Engineer: The target is an acyl-CoA thioesterase from Pseudomonadota: MLDSEESNPLPQGELSLQFPASISDTNSYGDIFGGWLVKHMDTAAAVHAGRLAHGRIATVSISQVEFLSPVLVGTLLSFYTRTVETGKSSMKIAVEVWAQCPDGTEFRKITEGLLVLVAINDEGHIRPLPTVYQRLGR

The starting nanobody, numbered sequentially along its chain, is: QVQLVESGGGLVQAGGSLRLSCAASGFTFPIIAMAWYRQAPGKEREWVAAILIKSGETKYADSVKGRFTISRDNAKNTVYLQMNSLKPEDTAVYYCYVMSRDVYWGQGTQVTVSA

Backbone model:
């Protein structure tokens, strides 16, 4: 089923993380915990941001997280990431989480959110991004 | 290796028609959805039309509803965009989008609609 109210009914960005939802990640009704989803959104954003920064990064904020649909055990979860904007050291990354039912007949956006990460050096201090990526939008 | 081959672009007068094609090959995983996006100079890439492969369900951006039709040929793994009643505002590079396990983009085909 395509999302009729979305200006864009399909995933945007690069696939940064993908795995099936397992029973160990669910509440007593078989639904995935929201906090678990946020943890993995942060992981996906870090994978994306690490490529841009060519090294260590740190998450500064996680915002605008919306839980749009429940996730059932056995669905394939895919985390798509795209660069919204970059600063000298910062990266604003949009994360979309999509679920595909096991029978392949449906997929839909489960969660979306916005993460800001910064590049850091080996001592944990903020450092500039590589010059070629300082203006990367998407 | 995955390949997307777009064709059918060109120059057309306002009110005219074009038919875009995108042939998809080399996929290891089932294709879930195919779509068309477009990007006009100085603007962000925007969604135009999409089709779910298994159900056949289609969706259109409001700006193209009633004028554009997305369709597919299952035997050829090819998606089409029939564009009718073209307007100068439809001028853009049109990109094929294929969702399987990953998302894949074509290289784009230019559509130019003259007044």
């Amino acid at each position: 089923m395509l999302d009729s109210e979305e200006s864009n009914p399909l995933p945007q960005g690069e696939l940064s993380l993908q795995f099936p939802a397992s029973i160990s990640d669910t509440n007593s009704y078989g639904d995935i915990f929201g906090g678990w989803l946020v943890k993995h959104m942060d992981t996906a954003a870090a994978v994306h941001a690490g490529r841009l920064a060519h090294g260590r990064i740190a998450t500064v904020s996680i915002s605008q997280v919306e839980f749009l649909s429940p996730v059932l055990v056995g669905t394939l979860l895919s985390f798509y990431t795209r660069t919204v904007e970059t600063g000298k050291s910062s990266m604003k990354i949009a994360v979309e989480v999509w679920a595909q039912c096991p029978d392949g007949t449906e997929f839909r956006k489960i969660t979306e959110g916005l993460l800001v990460l910064v590049a850091i050096n080996d001592e944990g201090h903020i450092r500039p991004l590589p010059t070629v990526y300082q203006r990367l939008g998407r | 290796q995955v390949q997307l081959v777009e064709s059918g672009g060109g120059l057309v007068q306002a009110g005219g028609s074009l038919r875009l094609s995108c042939a998809a090959s080399g996929f290891t995983f089932p294709i879930i959805a195919m779509a068309w996006y477009r990007q006009a100079p100085g603007k962000e890439r925007e969604w135009v039309a999409a089709i779910l492969i298994k159900s056949g369900e289609t969706k259109y951006a409001d700006s193209v509803k009633g004028r554009f039709t997305i369709s597919r040929d299952n035997a050829k793994n090819t998606v089409y965009l029939q564009m009718n009643s073209l307007k100068p505002e439809d001028t853009a590079v049109y990109y094929c989008y294929v969702m399987s396990r990953d998302v894949y983009w074509g290289q784009g085909t230019q559509v130019t609609v003259s007044a």

Analyst: All structures and outcomes here are predictions, with no measurements behind them.

Engineer: The first design has tyrosine in place of Ile32 in CDR1 and isoleucine in place of Val103 in CDR3. Ile32 touches target Gln100 and Phe107, and Val103 touches target Tyr80. Is this likely to hurt binding?

Analyst: No, it is predicted to help, and becomes the running best. Tyr32 adds target Gly104, Glu106 and a hydrogen bond to the Cys101 backbone, while Ile103 adds target Pro11. Either larger side chain could be improving the fit.

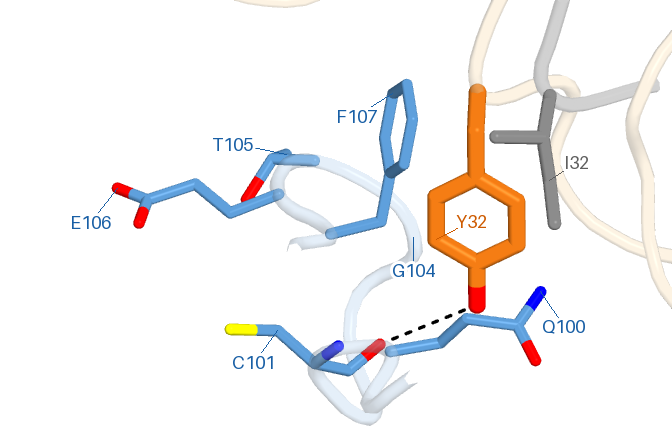
Tyrosine (new, orange) in place of Ile32 (old, gray), near target Gln100, Cys101 and Phe107 (blue). Each close-up shows one of several predicted models, with close polar atoms joined by dashes; the text counts only contacts that most of the models share.

Engineer: With glutamine in place of both Ile31 in CDR1 and Tyr97 in CDR3, would binding suffer? Ile31 has no lasting contact, while Tyr97 rests on target Leu10 and hydrogen-bonds to the Pro11 backbone.

Analyst: Yes, predicted binding suffers greatly, and no reliable bound structure emerges. Losing the tyrosine's contacts is the likelier cause.

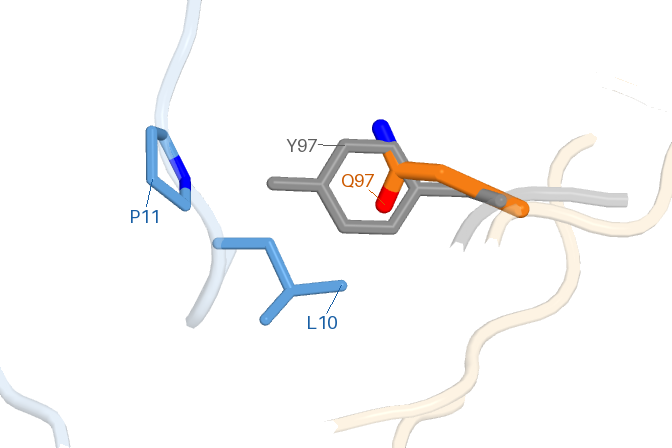
Glutamine in place of Tyr97, with target Leu10 and Pro11.

Engineer: Next come isoleucine in place of Tyr32 and, in CDR3, leucine in place of Met99 and proline in place of Asp102. Tyr32 has the contacts just described, Met99 touches target Pro11, Gln100 and Phe107, and Asp102 touches target Leu15. Is affinity gained or lost?

Analyst: It gains predicted affinity and becomes the running best. Ile32 gives up the tyrosine's extra contacts, Leu99 keeps target Pro11 and Phe107, and Pro102 only grazes target Leu15. The binder shifts, and its framework Tyr37 regains a hydrogen bond to target Gln12 that the first design lost. Proline may stiffen the loop, but no mutation is isolated.

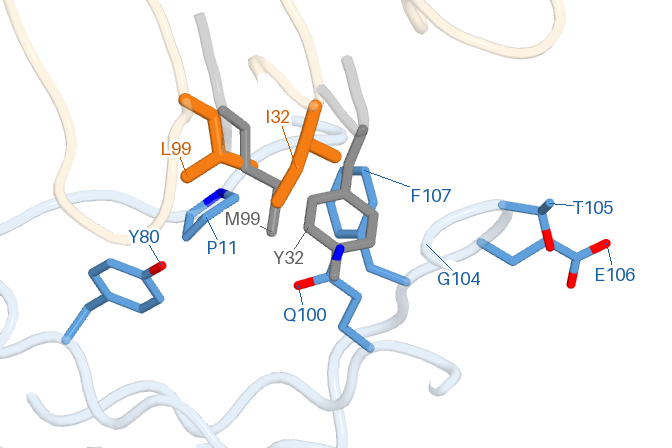
Isoleucine in place of Tyr32 and leucine in place of Met99, with target Pro11, Gln100 and Phe107.

Engineer: Take tyrosine in place of Ala50 in CDR2 and arginine in place of Tyr97. Both old residues touch target Leu10. Would dropping this design mean missing a better binder?

Analyst: No, predicted binding falls steeply, leaving no dependable pose. Crowding at position 50 or losing the ring at 97 could be responsible.

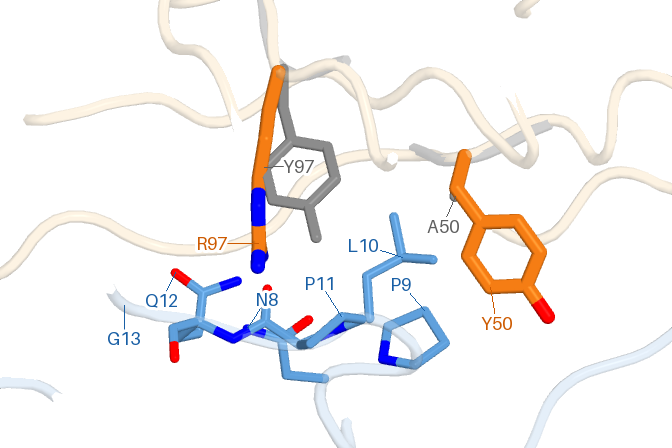
Arginine in place of Tyr97 and tyrosine in place of Ala50, overlaid on the earlier pose beside target Asn8 through Gly13.

Engineer: Are glutamate in place of Lys54 in CDR2 and methionine in place of Arg101 in CDR3 likely to hurt? Lys54 touches target Thr105 and hydrogen-bonds to the Asp103 backbone. Arg101 bonds to target Gln18 and, through its own backbone, target Tyr80.

Analyst: Yes, weaker binding is expected. Glu54 finds no stable partner, plausibly because it cannot donate lysine's hydrogen bond. Met101 keeps the backbone bond but trades target Gln18 for Leu76, which may also matter.

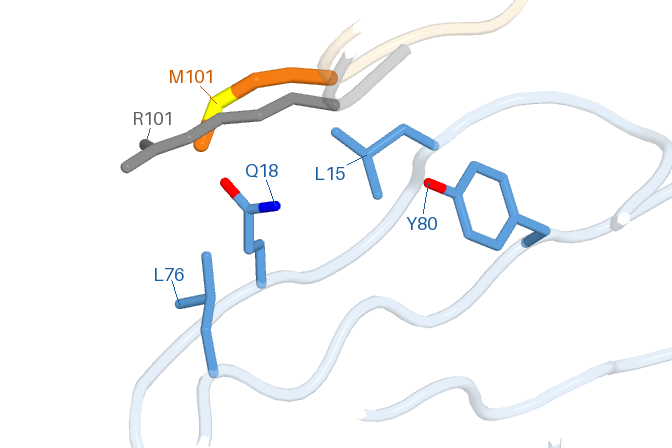
Methionine in place of Arg101, with target Gln18, Leu76 and Tyr80.

Engineer: Would binding suffer with phenylalanine in place of Tyr97 and valine in place of Ile103? Tyr97 holds target Leu10 and Pro11, and Ile103 meets target Pro11, Gln12 and Tyr80.

Analyst: Yes, computed binding suffers badly, and the pose becomes uncertain. The starting design docks with Val103, so suspicion falls on the missing tyrosine hydroxyl and its bond to the target backbone.

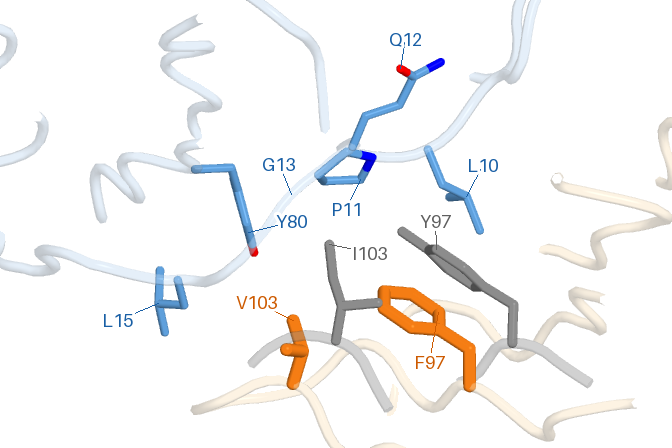
Valine in place of Ile103 and phenylalanine in place of Tyr97, with target Leu10, Pro11 and Tyr80.

Engineer: Does affinity rise or fall with phenylalanine in place of Leu99 and leucine in place of Ile103? Leu99 lies against target Pro11 and Phe107, and Ile103 against target Pro11, Gln12 and Tyr80.

Analyst: Neither: predicted affinity is about the same, so the running best stays. Leu103 keeps those partners and Phe99 adds target Gln100, but binder Ile32, Ala33 and Arg101 lose contacts, perhaps offsetting that gain.

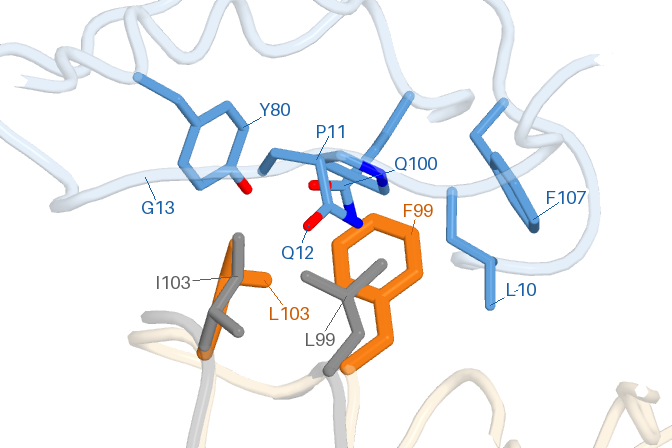
Leucine in place of Ile103 and phenylalanine in place of Leu99, with target Pro11, Tyr80 and Phe107.

Engineer: Consider threonine in place of Ile32, which touches target Gln100 and Phe107, and isoleucine in place of Leu99, which touches target Pro11 and Phe107. Would skipping it forfeit a better binder?

Analyst: No, modelled binding declines sharply. Yet Thr32 hydrogen-bonds to target Gln100 and Ile99 adds target Leu10, so the contacts don't explain the drop.

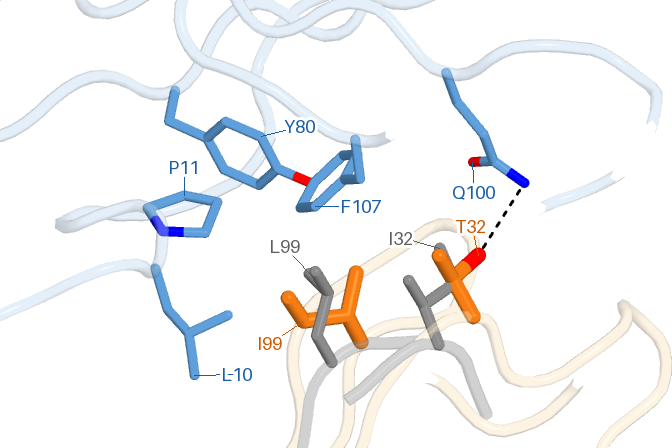
Isoleucine in place of Leu99 and threonine in place of Ile32, with target Leu10, Gln100 and Phe107.

Engineer: Now it is isoleucine in place of both Leu52 in CDR2 and Tyr97, with phenylalanine in place of Ile103. Leu52 has no consistent partner, while the other two meet target Pro11 and its neighbours. Is that likely to hurt?

Analyst: Yes, the predicted harm is large, and the binder cannot be placed reliably. Losing Tyr97 is again a plausible cause, though the other mutations may contribute.

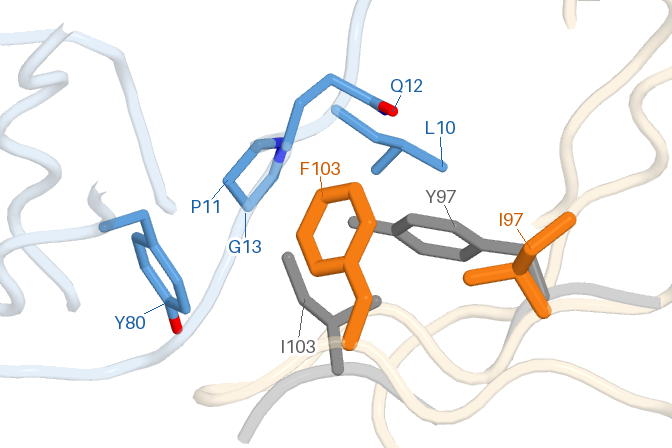
Phenylalanine in place of Ile103 and isoleucine in place of Tyr97, overlaid on the earlier pose beside target Leu10, Pro11 and Tyr80.

Engineer: Would binding suffer with glycine in place of both Leu52 and Tyr97, and alanine in place of Leu99? The last two cover target Leu10, Pro11 and Phe107.

Analyst: Yes, it is predicted to suffer severely, with no trustworthy pose. Such small residues probably leave that hydrophobic patch uncovered.

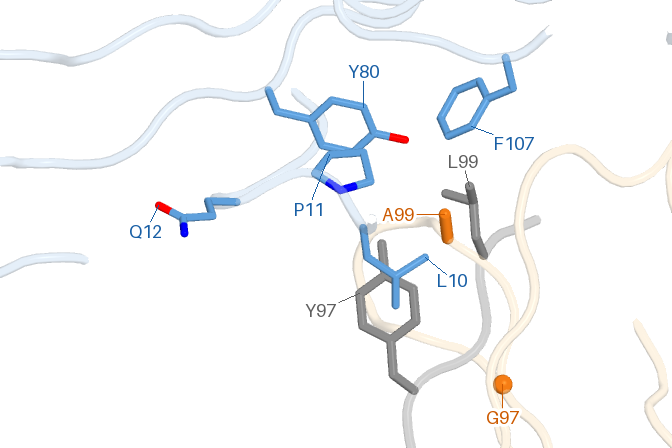
Alanine in place of Leu99 and glycine in place of Tyr97, with target Leu10, Pro11 and Phe107.

Engineer: How does affinity move with leucine in place of both Lys54 and Ile103, and valine in place of Leu99? Lys54 bonds to target Asp103, and the others share target Pro11.

Analyst: Predicted affinity falls. Val99 and Leu103 retain the old partners, but Leu54 merely touches target Gly104, and binder Arg101 loses its backbone bond to target Tyr80. The missing hydrogen bonds may outweigh a new one from framework Trp47 to target Ser7.

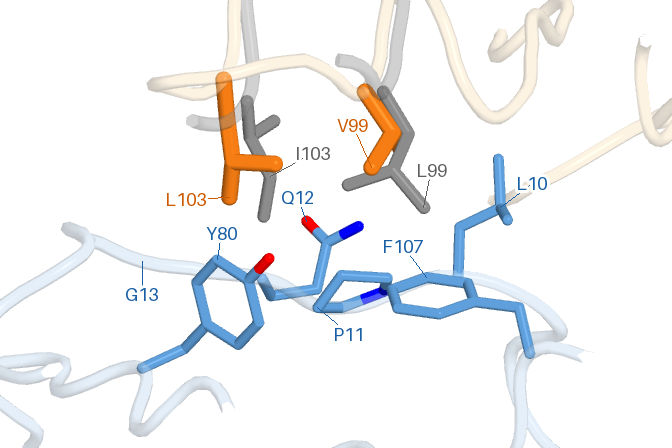
Leucine in place of Ile103 and valine in place of Leu99, with target Pro11, Tyr80 and Phe107.

Engineer: Suppose I set aside tyrosine in place of Lys54 with serine in place of Arg101. The old side chains bond to target Asp103 and Gln18, respectively. Would I miss a better binder?

Analyst: No, binding is expected to decline. Ser101 still bonds to target Gln18 and Tyr80, but Tyr54 only rests on target Gly104, and binder Tyr37 loses its bond to target Gln12. Replacing lysine is again a suspect.

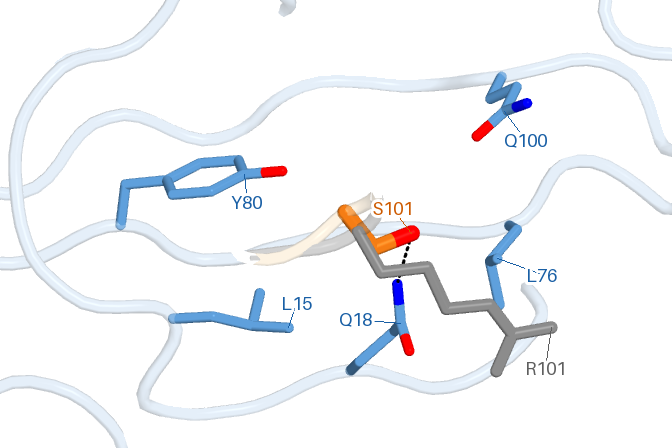
Serine in place of Arg101, with target Gln18 and Tyr80.

Engineer: Are valine in place of Ile53 in CDR2 and glycine in place of Arg101 likely to hurt? Ile53 has no persistent contact, while Arg101 bonds to target Gln18 and Tyr80.

Analyst: No, they are predicted to help, giving a new running best. Val53 also lacks a partner, and Gly101 keeps only the backbone bond to target Tyr80. The arginine side chain seems dispensable, though the contacts don't explain the gain.

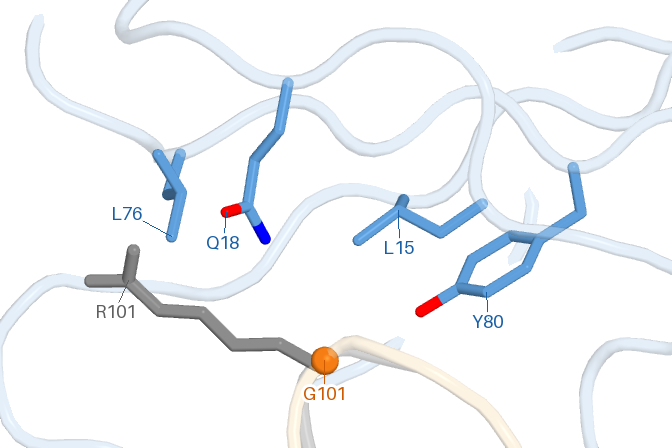
Glycine in place of Arg101, with target Gln18 and Tyr80.

Engineer: Would binding suffer with asparagine in place of Ala33 in CDR1 and tryptophan in place of Lys59 in CDR2? Ala33 touches target Leu10. Lys59 touches target Leu2 and Ser4 and bonds to the Asp3 backbone.

Analyst: Yes, computed binding is far weaker. Asn33 keeps its partner, but Trp59 moves to target Pro9, and binder Tyr37 loses target Gln12. The grip on the target's N-terminal loop probably loosens.

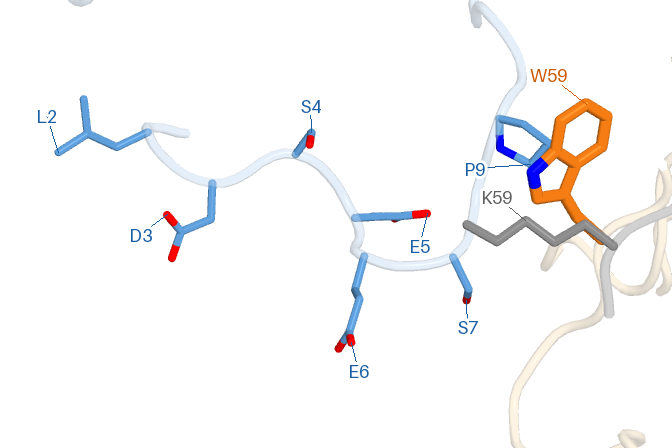
Tryptophan in place of Lys59, with target Leu2, Asp3, Ser4 and Pro9.

Engineer: Take isoleucine in place of Leu52, valine in place of Leu99 and methionine in place of Gly101. Leu52 now touches target Leu2, Leu99 meets target Pro11, Tyr80 and Phe107, and Gly101 bonds to target Tyr80. Is affinity gained or lost?

Analyst: Much predicted affinity is lost, and no convincing pose remains. Branching near the backbone at 99 or losing glycine's flexibility might distort CDR3.

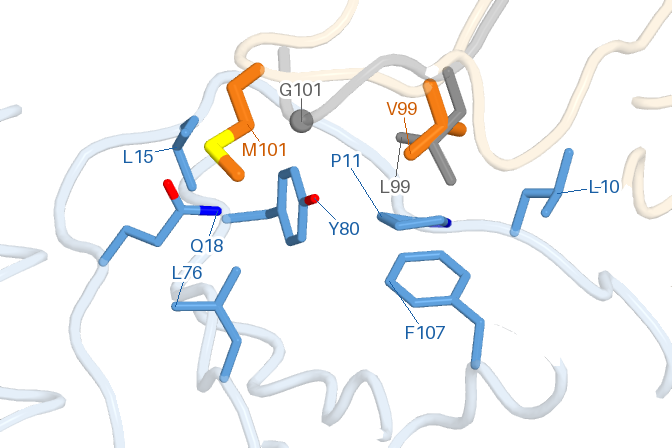
Valine in place of Leu99 and methionine in place of Gly101, with target Pro11, Tyr80 and Phe107.

Engineer: Which design is best overall?

Analyst: The one carrying Val53, Leu99, Gly101, Pro102 and Ile103, with a confidently modelled interface and far better predicted binding than the start: QVQLVESGGGLVQAGGSLRLSCAASGFTFPIIAMAWYRQAPGKEREWVAAILVKSGETKYADSVKGRFTISRDNAKNTVYLQMNSLKPEDTAVYYCYVLSGPIYWGQGTQVTVSA

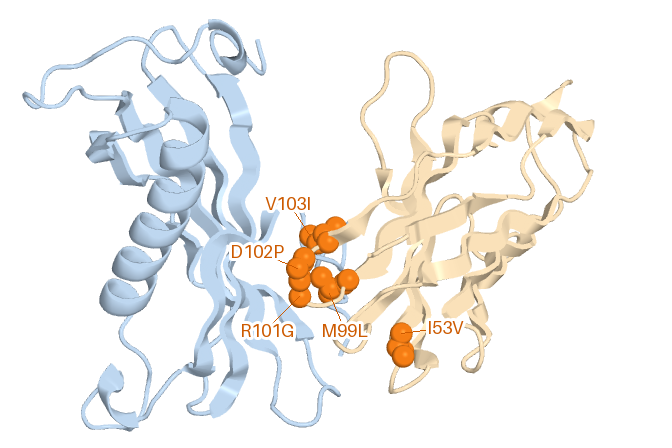
The final complex, with the target pale blue, the binder pale orange and side chains that differ from the start as orange spheres.

Engineer: What does this target want from a binder?

Analyst: The predictions favor holding its N-terminal loop with aromatic Tyr97, Tyr37 and Trp47, and bonding to its backbone with the lysines at binder positions 54 and 59. They favor hydrophobic Leu99 and Ile103 over the patch of target Pro11, Tyr80 and Phe107, while glycine's backbone suffices at binder position 101.

They argue against replacing Tyr97, even with phenylalanine, or either lysine, and against valine, isoleucine or alanine at 99. Every design combines mutations, so each of these preferences remains an inference.